Reshaping a minibinder against a phage tail assembly protein

The surface this binder covers on the phage tail assembly protein of Muribacter muris is mostly helical. Aromatic and aliphatic side chains lie among polar ones, and at one end the site runs into a strongly acidic stretch. The structures and the effects on binding described here are all computed, not measured.

Target sequence: MKQTQTVTLKNGIVRGGKTFNEISIRKALVPQLKGLSLFELYRLGADEWRALLPKISAPKLTKADFDTMTIADFTALMNAGLELIQESEDEDSEDDEDEKKSDSFLEA

Starting binder, 70 residues: DEEEEVRALRKFMRNGQRFLRRHYSRRERKRLLRAFKEGFKEFFEKHGVSEEVRRQLEEFLEILLKELMQ

Predicted starting complex, target first:
Amino acid sequence: MKQTQTVTLKNGIVRGGKTFNEISIRKALVPQLKGLSLFELYRLGADEWRALLPKISAPKLTKADFDTMTIADFTALMNAGLELIQESEDEDSEDDEDEKKSDSFLEA
Amino acid sequence: DEEEEVRALRKFMRNGQRFLRRHYSRRERKRLLRAFKEGFKEFFEKHGVSEEVRRQLEEFLEILLKELMQ
Repeated sequence: MKQTQTVTLKNGIVRGGKTFNEISIRKALVPQLKGLSLFELYRLGADEWRALLPKISAPKLTKADFDTMTIADFTALMNAGLELIQESEDEDSEDDEDEKKSDSFLEA
Repeated sequence: DEEEEVRALRKFMRNGQRFLRRHYSRRERKRLLRAFKEGFKEFFEKHGVSEEVRRQLEEFLEILLKELMQ
């Protein structure tokens, strides 16, 4: 079970005149999710992610970081956050039942 | 680069598909589908995703949502 995931950003963030390309994302727990909607997070709600990511990132992401962040870097951070949340519910992503079986709905 | 954007966003969409499948019944997912699509559409518009990238991602999203409604 993972508690953190290191994300390597292509452009990175700037701190003290230096660029940092590695951001550690930790598993969000109830306190970090308070007032946030999981549905909004999963539907790519950028404002929701801008509220969540600062609470679970090291170094702490700021508004300025997001204002200059590429879509690819932002999405990598979001994917890390989602995977950590889902990982506690799945042993290993469950095999991606996205096309093979008709098991996601029917009582087969 | 646009290839990385597409790859990263497709991964996110797959995660969203799994979320909807796990947490909502088929009936509930049918009601939420429009809101889910609108979220991605709003993101693409707000962040200036190119028309080519947007087209590819919307096409992929439609495939995932069809799978979700099976």

The binder meets the target with its first two helices. Helix 1 lies along target T75, N79, L82 and Q86, while helix 2 crosses target F39, R43, L44 and I71. Each mutant is made from the current lead, initially the starting binder, and its changes carry forward only if it takes over that place.

The first mutant is E5V+F12I+F19W+E38D. In helix 1, E5 rests on target I71, F12 sits among target Y42, L44, W49, M78, N79 and L82, and F19 meets target L38, F39 and Y42. In helix 2, E38 grazes target R43. With these changes, the binder is expected to bind far less tightly. No reliable pose emerges, so the loss cannot be traced to any one change.

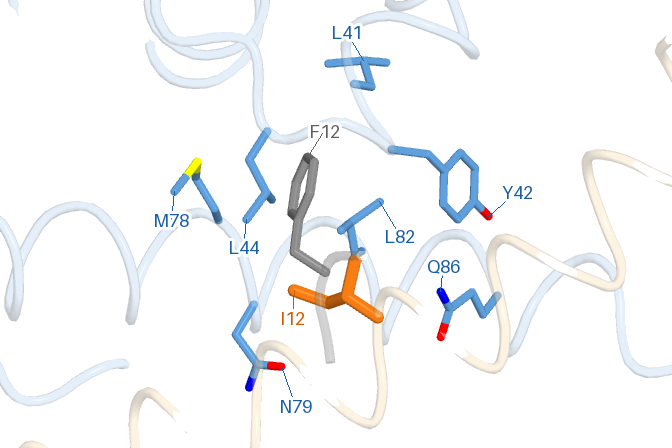
F12I is shown near target Y42, L44, M78 and L82, with the old side chain gray, the new one orange and the target's residues blue. In every panel, a dashed line is a polar contact in that particular model; the text goes by what most predictions agree on, which may be fewer bonds.

E5D+K11L+R14E+R21T alters charged positions along helix 1. E5 touches target I71, and K11 lies against target N79 while forming a salt bridge with E83. Binder R14 has no steady partner, and R21 brushes target D98. The combination reduces predicted binding. L11 keeps the N79 contact but cannot pair with E83, and the shorter D5 hardly reaches the target. The lost salt bridge may matter, as may making the helix more negative beside an acidic surface.

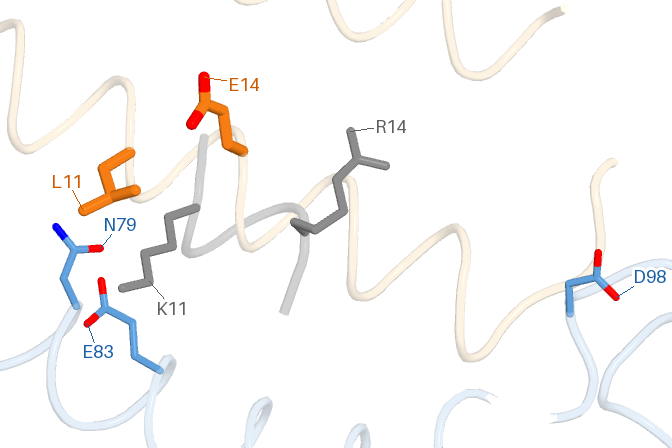
K11L and R14E are shown with target N79, E83 and D98.

A8D+F19W+R22K also stays within helix 1. A8 sits against target T75, with a backbone hydrogen bond to N79. F19 covers the patch around target F39, and R22 pairs with target D90. This set is predicted to be very detrimental to binding, and the binder can no longer be placed with confidence. A charge in alanine's close quarters or an oversized ring at 19 could each be responsible.

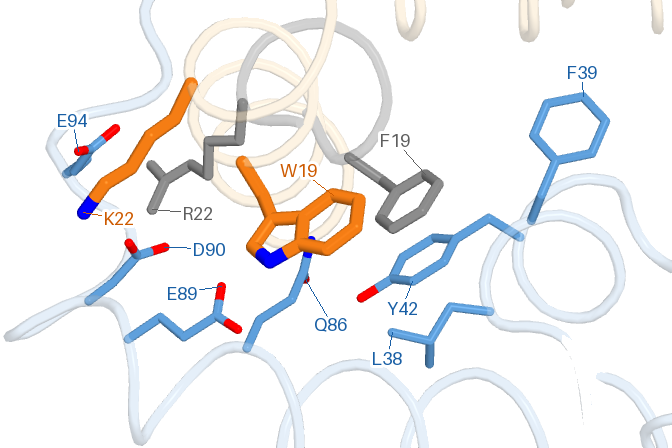
R22K and F19W are laid onto the earlier design's pose, near target F39, Y42, E89 and D90.

In E4D+F12Y+L32F+Q70G, the original E4 pairs with target K10, F12 fills the pocket around target M78, and L32 of helix 2 touches target F39. The binder's terminal Q70 is free. This mutant is likely a poorer binder than the current lead. D4 keeps the salt bridge, F32 still meets F39, and Y12 adds hydrogen bonds to target W49 and the L41 backbone. These reasonable-looking contacts do not explain the loss.

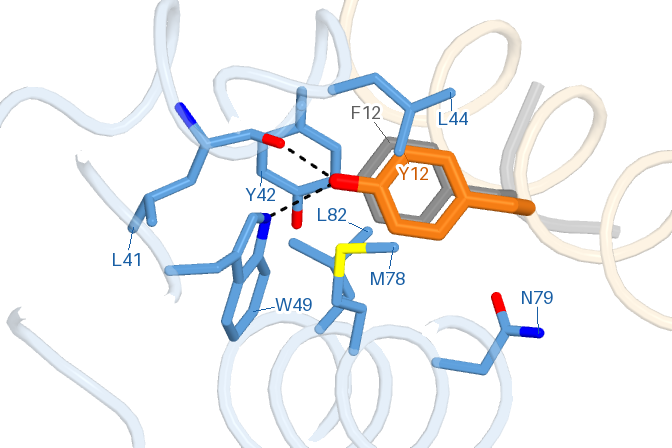
F12Y is shown among target L41, Y42, L44, W49 and M78.

R22K alone replaces the helix 1 arginine that pairs with target D90. The variant is predicted to be about as good a binder as the current lead, which stays in place. K22 gives up the bridge and only skims target Q86, suggesting that this ion pair contributes little here. It also points to A8D or F19W as the trouble in the earlier triple change.

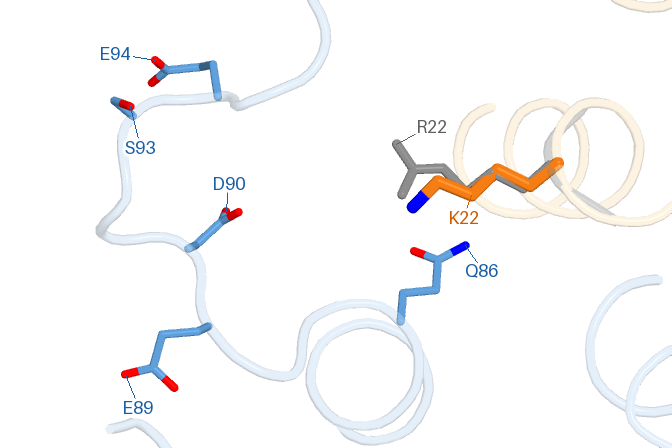
R22K is shown beside target Q86, E89 and D90.

F12Y by itself adds a hydroxyl to the ring that sits among target Y42, L44, W49 and M78. In the prediction, this form performs far worse than the current lead and has no dependable pose. Burying a hydroxyl in a largely nonpolar pocket is plausibly costly, though it is unclear why the loss is milder alongside E4D+L32F+Q70G.

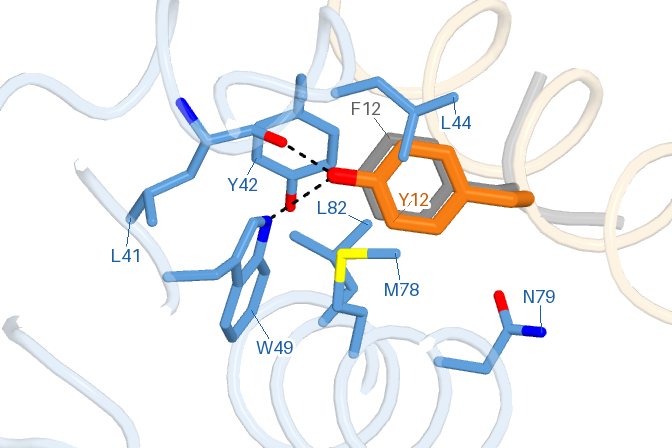
F12Y is shown with target Y42, W49, M78 and L82.

F12N exchanges the same ring, which also touches target N79 and L82, for a small polar amide. With this change, the binder is expected to bind much less tightly. No convincing complex forms, probably because asparagine replaces little of the hydrophobic surface and is expensive to strip of water.

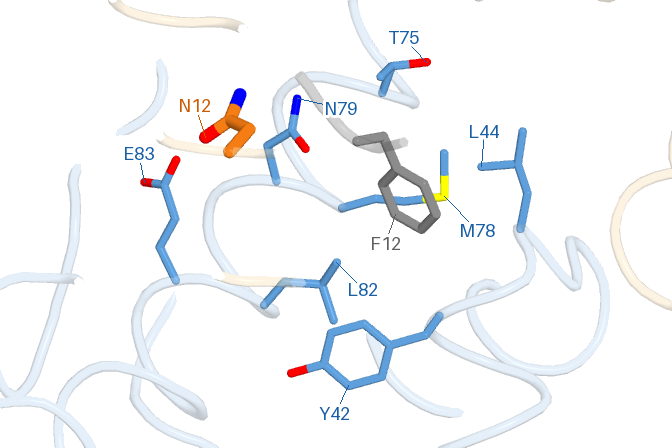
F12N is laid onto the earlier design's pose, among target Y42, L44, M78 and N79.

F12I offers that pocket a branched aliphatic side chain in place of phenylalanine. In this binder, the change sharply reduces predicted binding and leaves the pose uncertain. Hydrophobicity alone seems insufficient: the starting design apparently depends on the reach and flat shape of the ring.

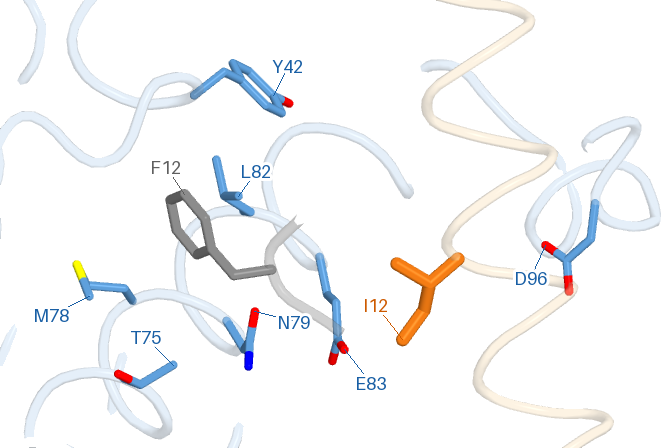
F12I is laid onto the earlier design's pose, near target Y42, M78, N79 and L82.

R21H changes a residue late in helix 1 that makes only glancing contact with target D98. It is predicted to be detrimental to binding. H21 finds no regular partner, while far away binder D1 gains a salt bridge to target K10. The contacts say little about the cause, but losing a positive charge could weaken long-range attraction to the target's acidic tail.

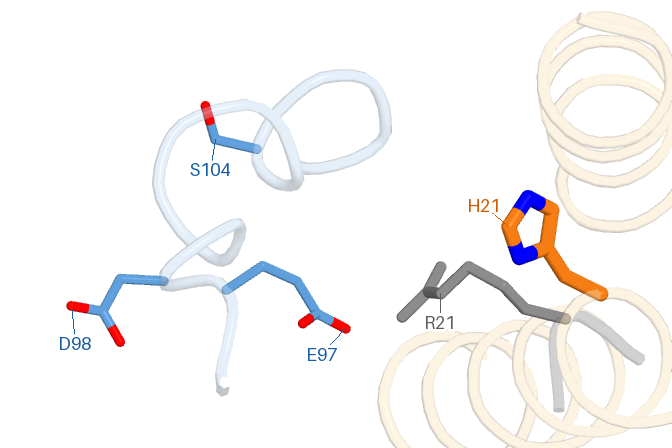
R21H is shown with target E97, D98 and S104.

A8Y puts a large ring where alanine lies against target T75 and N79. The result is likely a poorer binder than the current lead. Y8 leans on target A76 instead. Binder F43 trades target A46 for T75, while binder E5 and K11 lose their packing against target I71 and N79. The ring probably needs more room than the closely set helices allow.

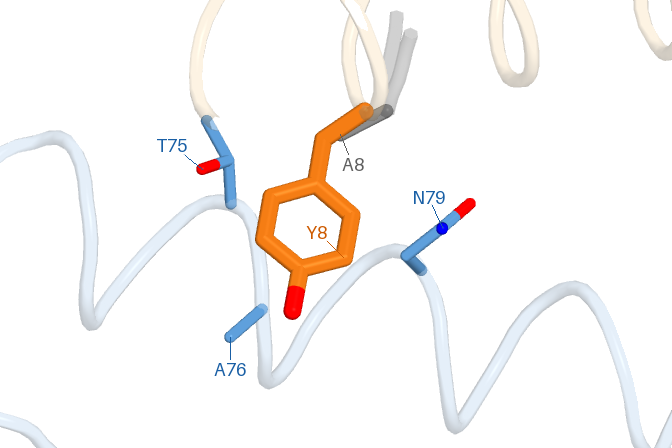
A8Y is shown beside target T75, A76 and N79.

F12I+L20V+R26K+F43E spans both contact helices. F12 occupies its pocket, L20 touches target F39, R26 has no steady contact, and F43 lies against target L44, A46, I71 and F74. The variant is computed to be a far worse binder than the current lead, with no trustworthy pose. F12I could account for that alone, although a carboxylate on the nonpolar patch under F43 is also chemically unpromising.

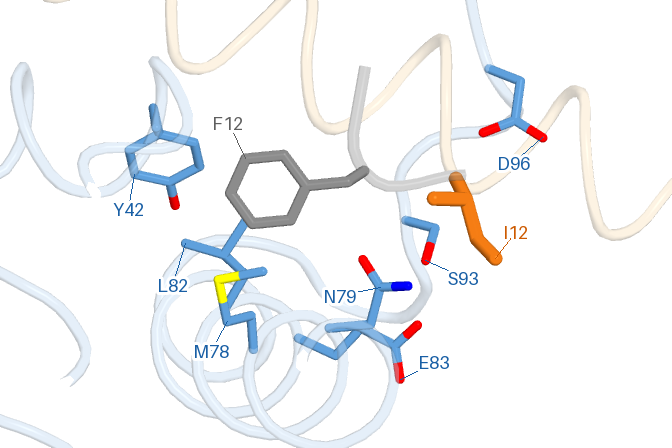
F12I is laid onto the earlier design's pose, with target Y42, M78, L82 and E83.

F12I+R26K+A35E+H47F again changes the pocket residue and the free R26. In helix 2, A35 touches target F39 and has a backbone hydrogen bond to R43, while H47 rests on target I71. This form is predicted to perform better than the current lead and replaces it, carrying all four changes forward.

I12 now contacts target L44, N79 and L82, E35 preserves alanine's contacts, F47 lies on target I71, and K26 stays free. Helix 1 adjusts, with A8 releasing target T75 and N79 while R18 and R22 gain target Q86 and E89, respectively. Since F12I alone fares so badly, its companions evidently change what position 12 needs. Firmer hydrophobic packing by F47 is a plausible cause, but no mutant isolates it.

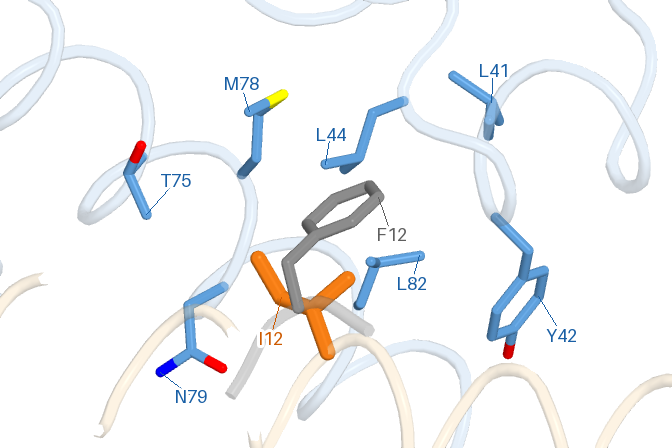
F12I is shown among target L44, M78, N79 and L82.

N15L lies about a turn along helix 1 from I12, where the asparagine now touches target Y42 and Q86. With N15L, the binder is expected to bind more tightly, and it becomes the current lead. Leucine nestles against target L82, E83 and Q86, with a backbone hydrogen bond to Q86, and I12 picks up target M78. A nonpolar side chain of similar size probably extends the hydrophobic seam over L82 without the cost of burying an amide.

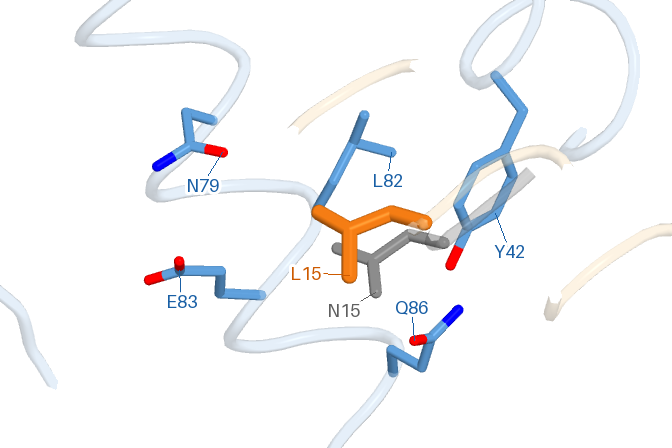
N15L is shown with target Y42, L82, E83 and Q86.

E5V removes a charge near the start of helix 1, where the glutamate is modelled this time against target I71. The change boosts predicted binding and is kept. V5 contacts both target I71 and A72, a small nonpolar patch that should suit valine better than a carboxylate. E5V is also part of the first mutant, a reminder that a losing combination can contain a change that is useful in another setting.

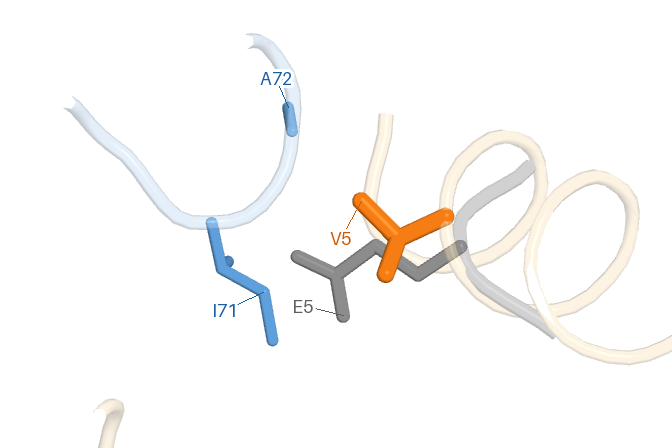
E5V is shown beside target I71 and A72.

F19L+R22F+F43Y+F47L alters both ends of the interface. F19 covers target L38, F39 and Y42, and R22 now pairs with target E89, D90 and D96. F43 contacts target L44, I71, F74 and M78, and F47 meets target T70, I71 and F74. The set is predicted to be highly detrimental to binding, and the pose shifts. L19 retains only Y42, F22 has no lasting contact, and L47 scarcely reaches I71. Y43 gains a hydrogen bond to target T75 but loses F74. Thinner packing and lost ion pairs probably add up, though their shares cannot be separated.

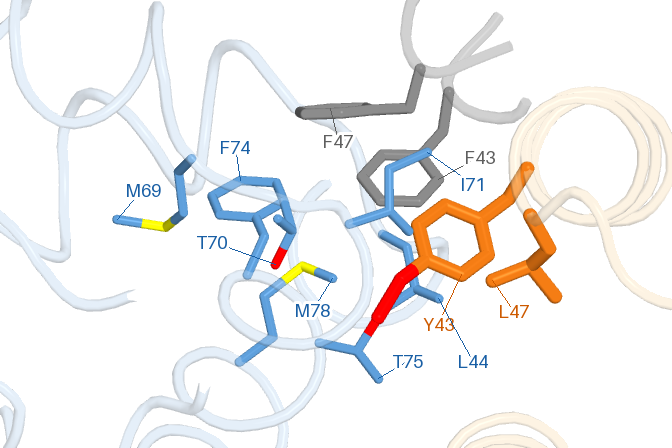
F43Y and F47L are shown with target L44, I71, F74, T75 and M78.

E58N changes a helix 3 residue with no steady target contact. The mutant is likely on par with the current lead and is not adopted. N58 also stays clear of the target, which presumably explains the indifference.

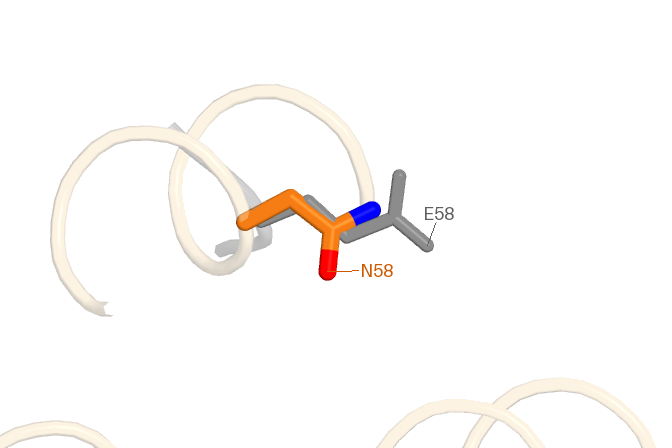
E58N is shown with no target residue close enough to be drawn.

In F19W+Y24F+F40H+L64T, the original F19 and loop residue Y24 both touch target F39, F40 of helix 2 lies on target R43 and L44, and L64 of helix 3 is off the interface. The variant is predicted to be a much worse binder than the current lead, without a well-defined pose. Every mutant containing F19W ends this way, but it is never tested alone. The more polar H40 could weaken packing, and T64 could loosen the binder's own fold.

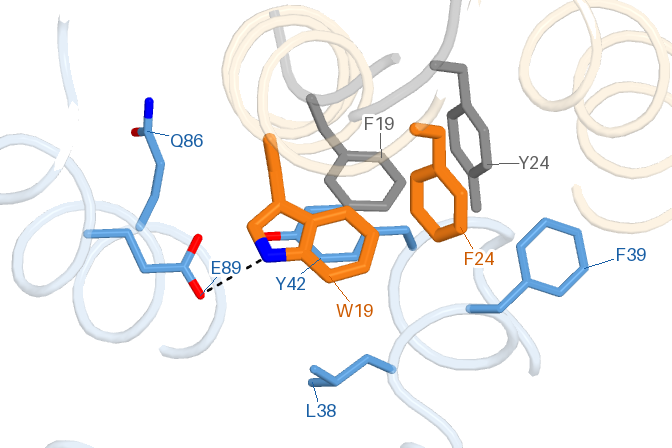
F19W and Y24F are shown near target L38, F39 and Y42.

D1S+K11N+F40Y changes the terminal D1, which grazes target K10, along with K11, paired with target E83, and F40, lying on target R43 and L44. This form is predicted to outperform the current lead, and all three changes are kept. S1 remains marginal, while N11 forms hydrogen bonds to target N79 and E83. Y40 preserves the ring's packing and adds a hydrogen bond to the backbone of target Y42. Positions 11 and 40 are the likelier sources of the gain, although neither is tested separately.

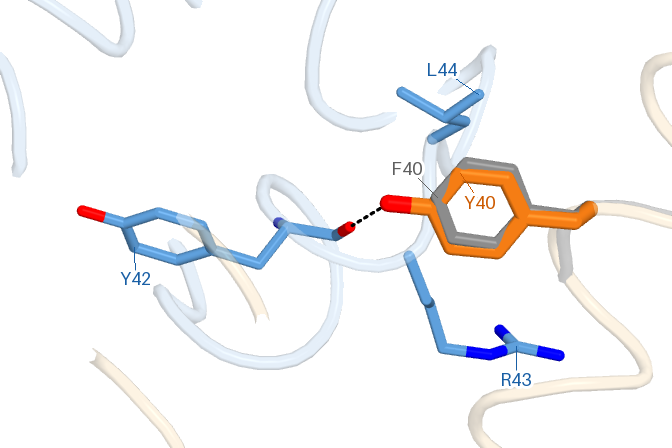
F40Y is shown with target Y42, R43 and L44.

I12F restores the original phenylalanine where isoleucine now touches target M78, N79 and L82. With this change, the binder is expected to bind far less tightly. The pose shifts, putting F12 against target L38, F39 and Y42. Binder F19 loses L38 and F39, and binder R18 loses target Q86. The remodelled interface, perhaps because of neighbouring L15, seems no longer to accommodate the ring in its old pocket.

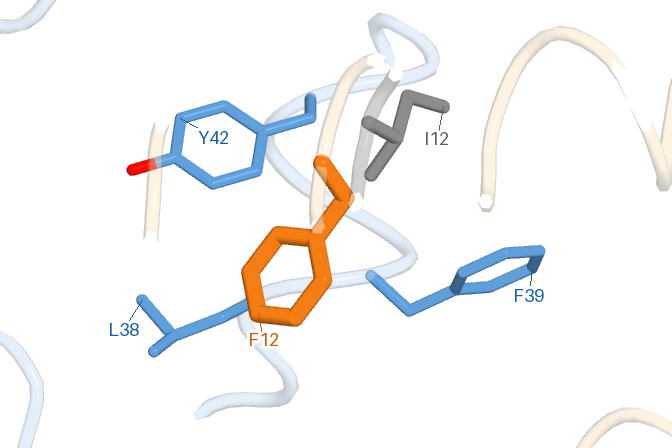
I12F is shown with the old binder laid onto the new pose, near target L38, F39 and Y42.

The best design overall therefore carries D1S+E5V+K11N+F12I+N15L+R26K+A35E+F40Y+H47F. It is predicted to bind far better than the starting binder, and its interface is modelled with confidence.

Final sequence: SEEEVVRALRNIMRLGQRFLRRHYSKRERKRLLREFKEGYKEFFEKFGVSEEVRRQLEEFLEILLKELMQ

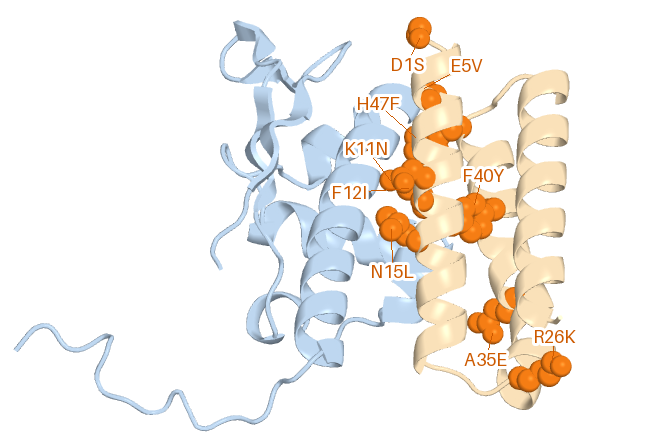
The whole final complex is shown with the target pale blue, the binder pale orange and the side chains that differ from the start as orange spheres.

For this target, the predictions favor a broad, closely fitted hydrophobic face. On helix 1, the clearest evidence supports valine at 5, by target I71 and A72, and leucine at 15, against target L82. Position 8 does best as a small residue. Position 12 needs a nonpolar side chain matched to its surroundings: phenylalanine in the starting interface, isoleucine in the final one. Aromatic rings supply much of the remaining contact, with binder F19 and F36 on target F39 and Y42, and binder F43 and F47 on target I71 and F74, although none of these is tested singly.

Around that face, the favored design has hydrogen-bonding side chains at 11 and 40, and arginines at 18, 21 and 22 near the acidic stretch, with lysine tolerated at 22 in the starting binder. The predictions argue against bulk at 8, polar groups at 12 and replacing the arginine at 21 with histidine. Less directly, they discourage resizing the ring at 19 or putting acidic residues at 8 or 43. Position 12 shows that such preferences can reverse, so they are worth rechecking whenever the rest of the interface changes.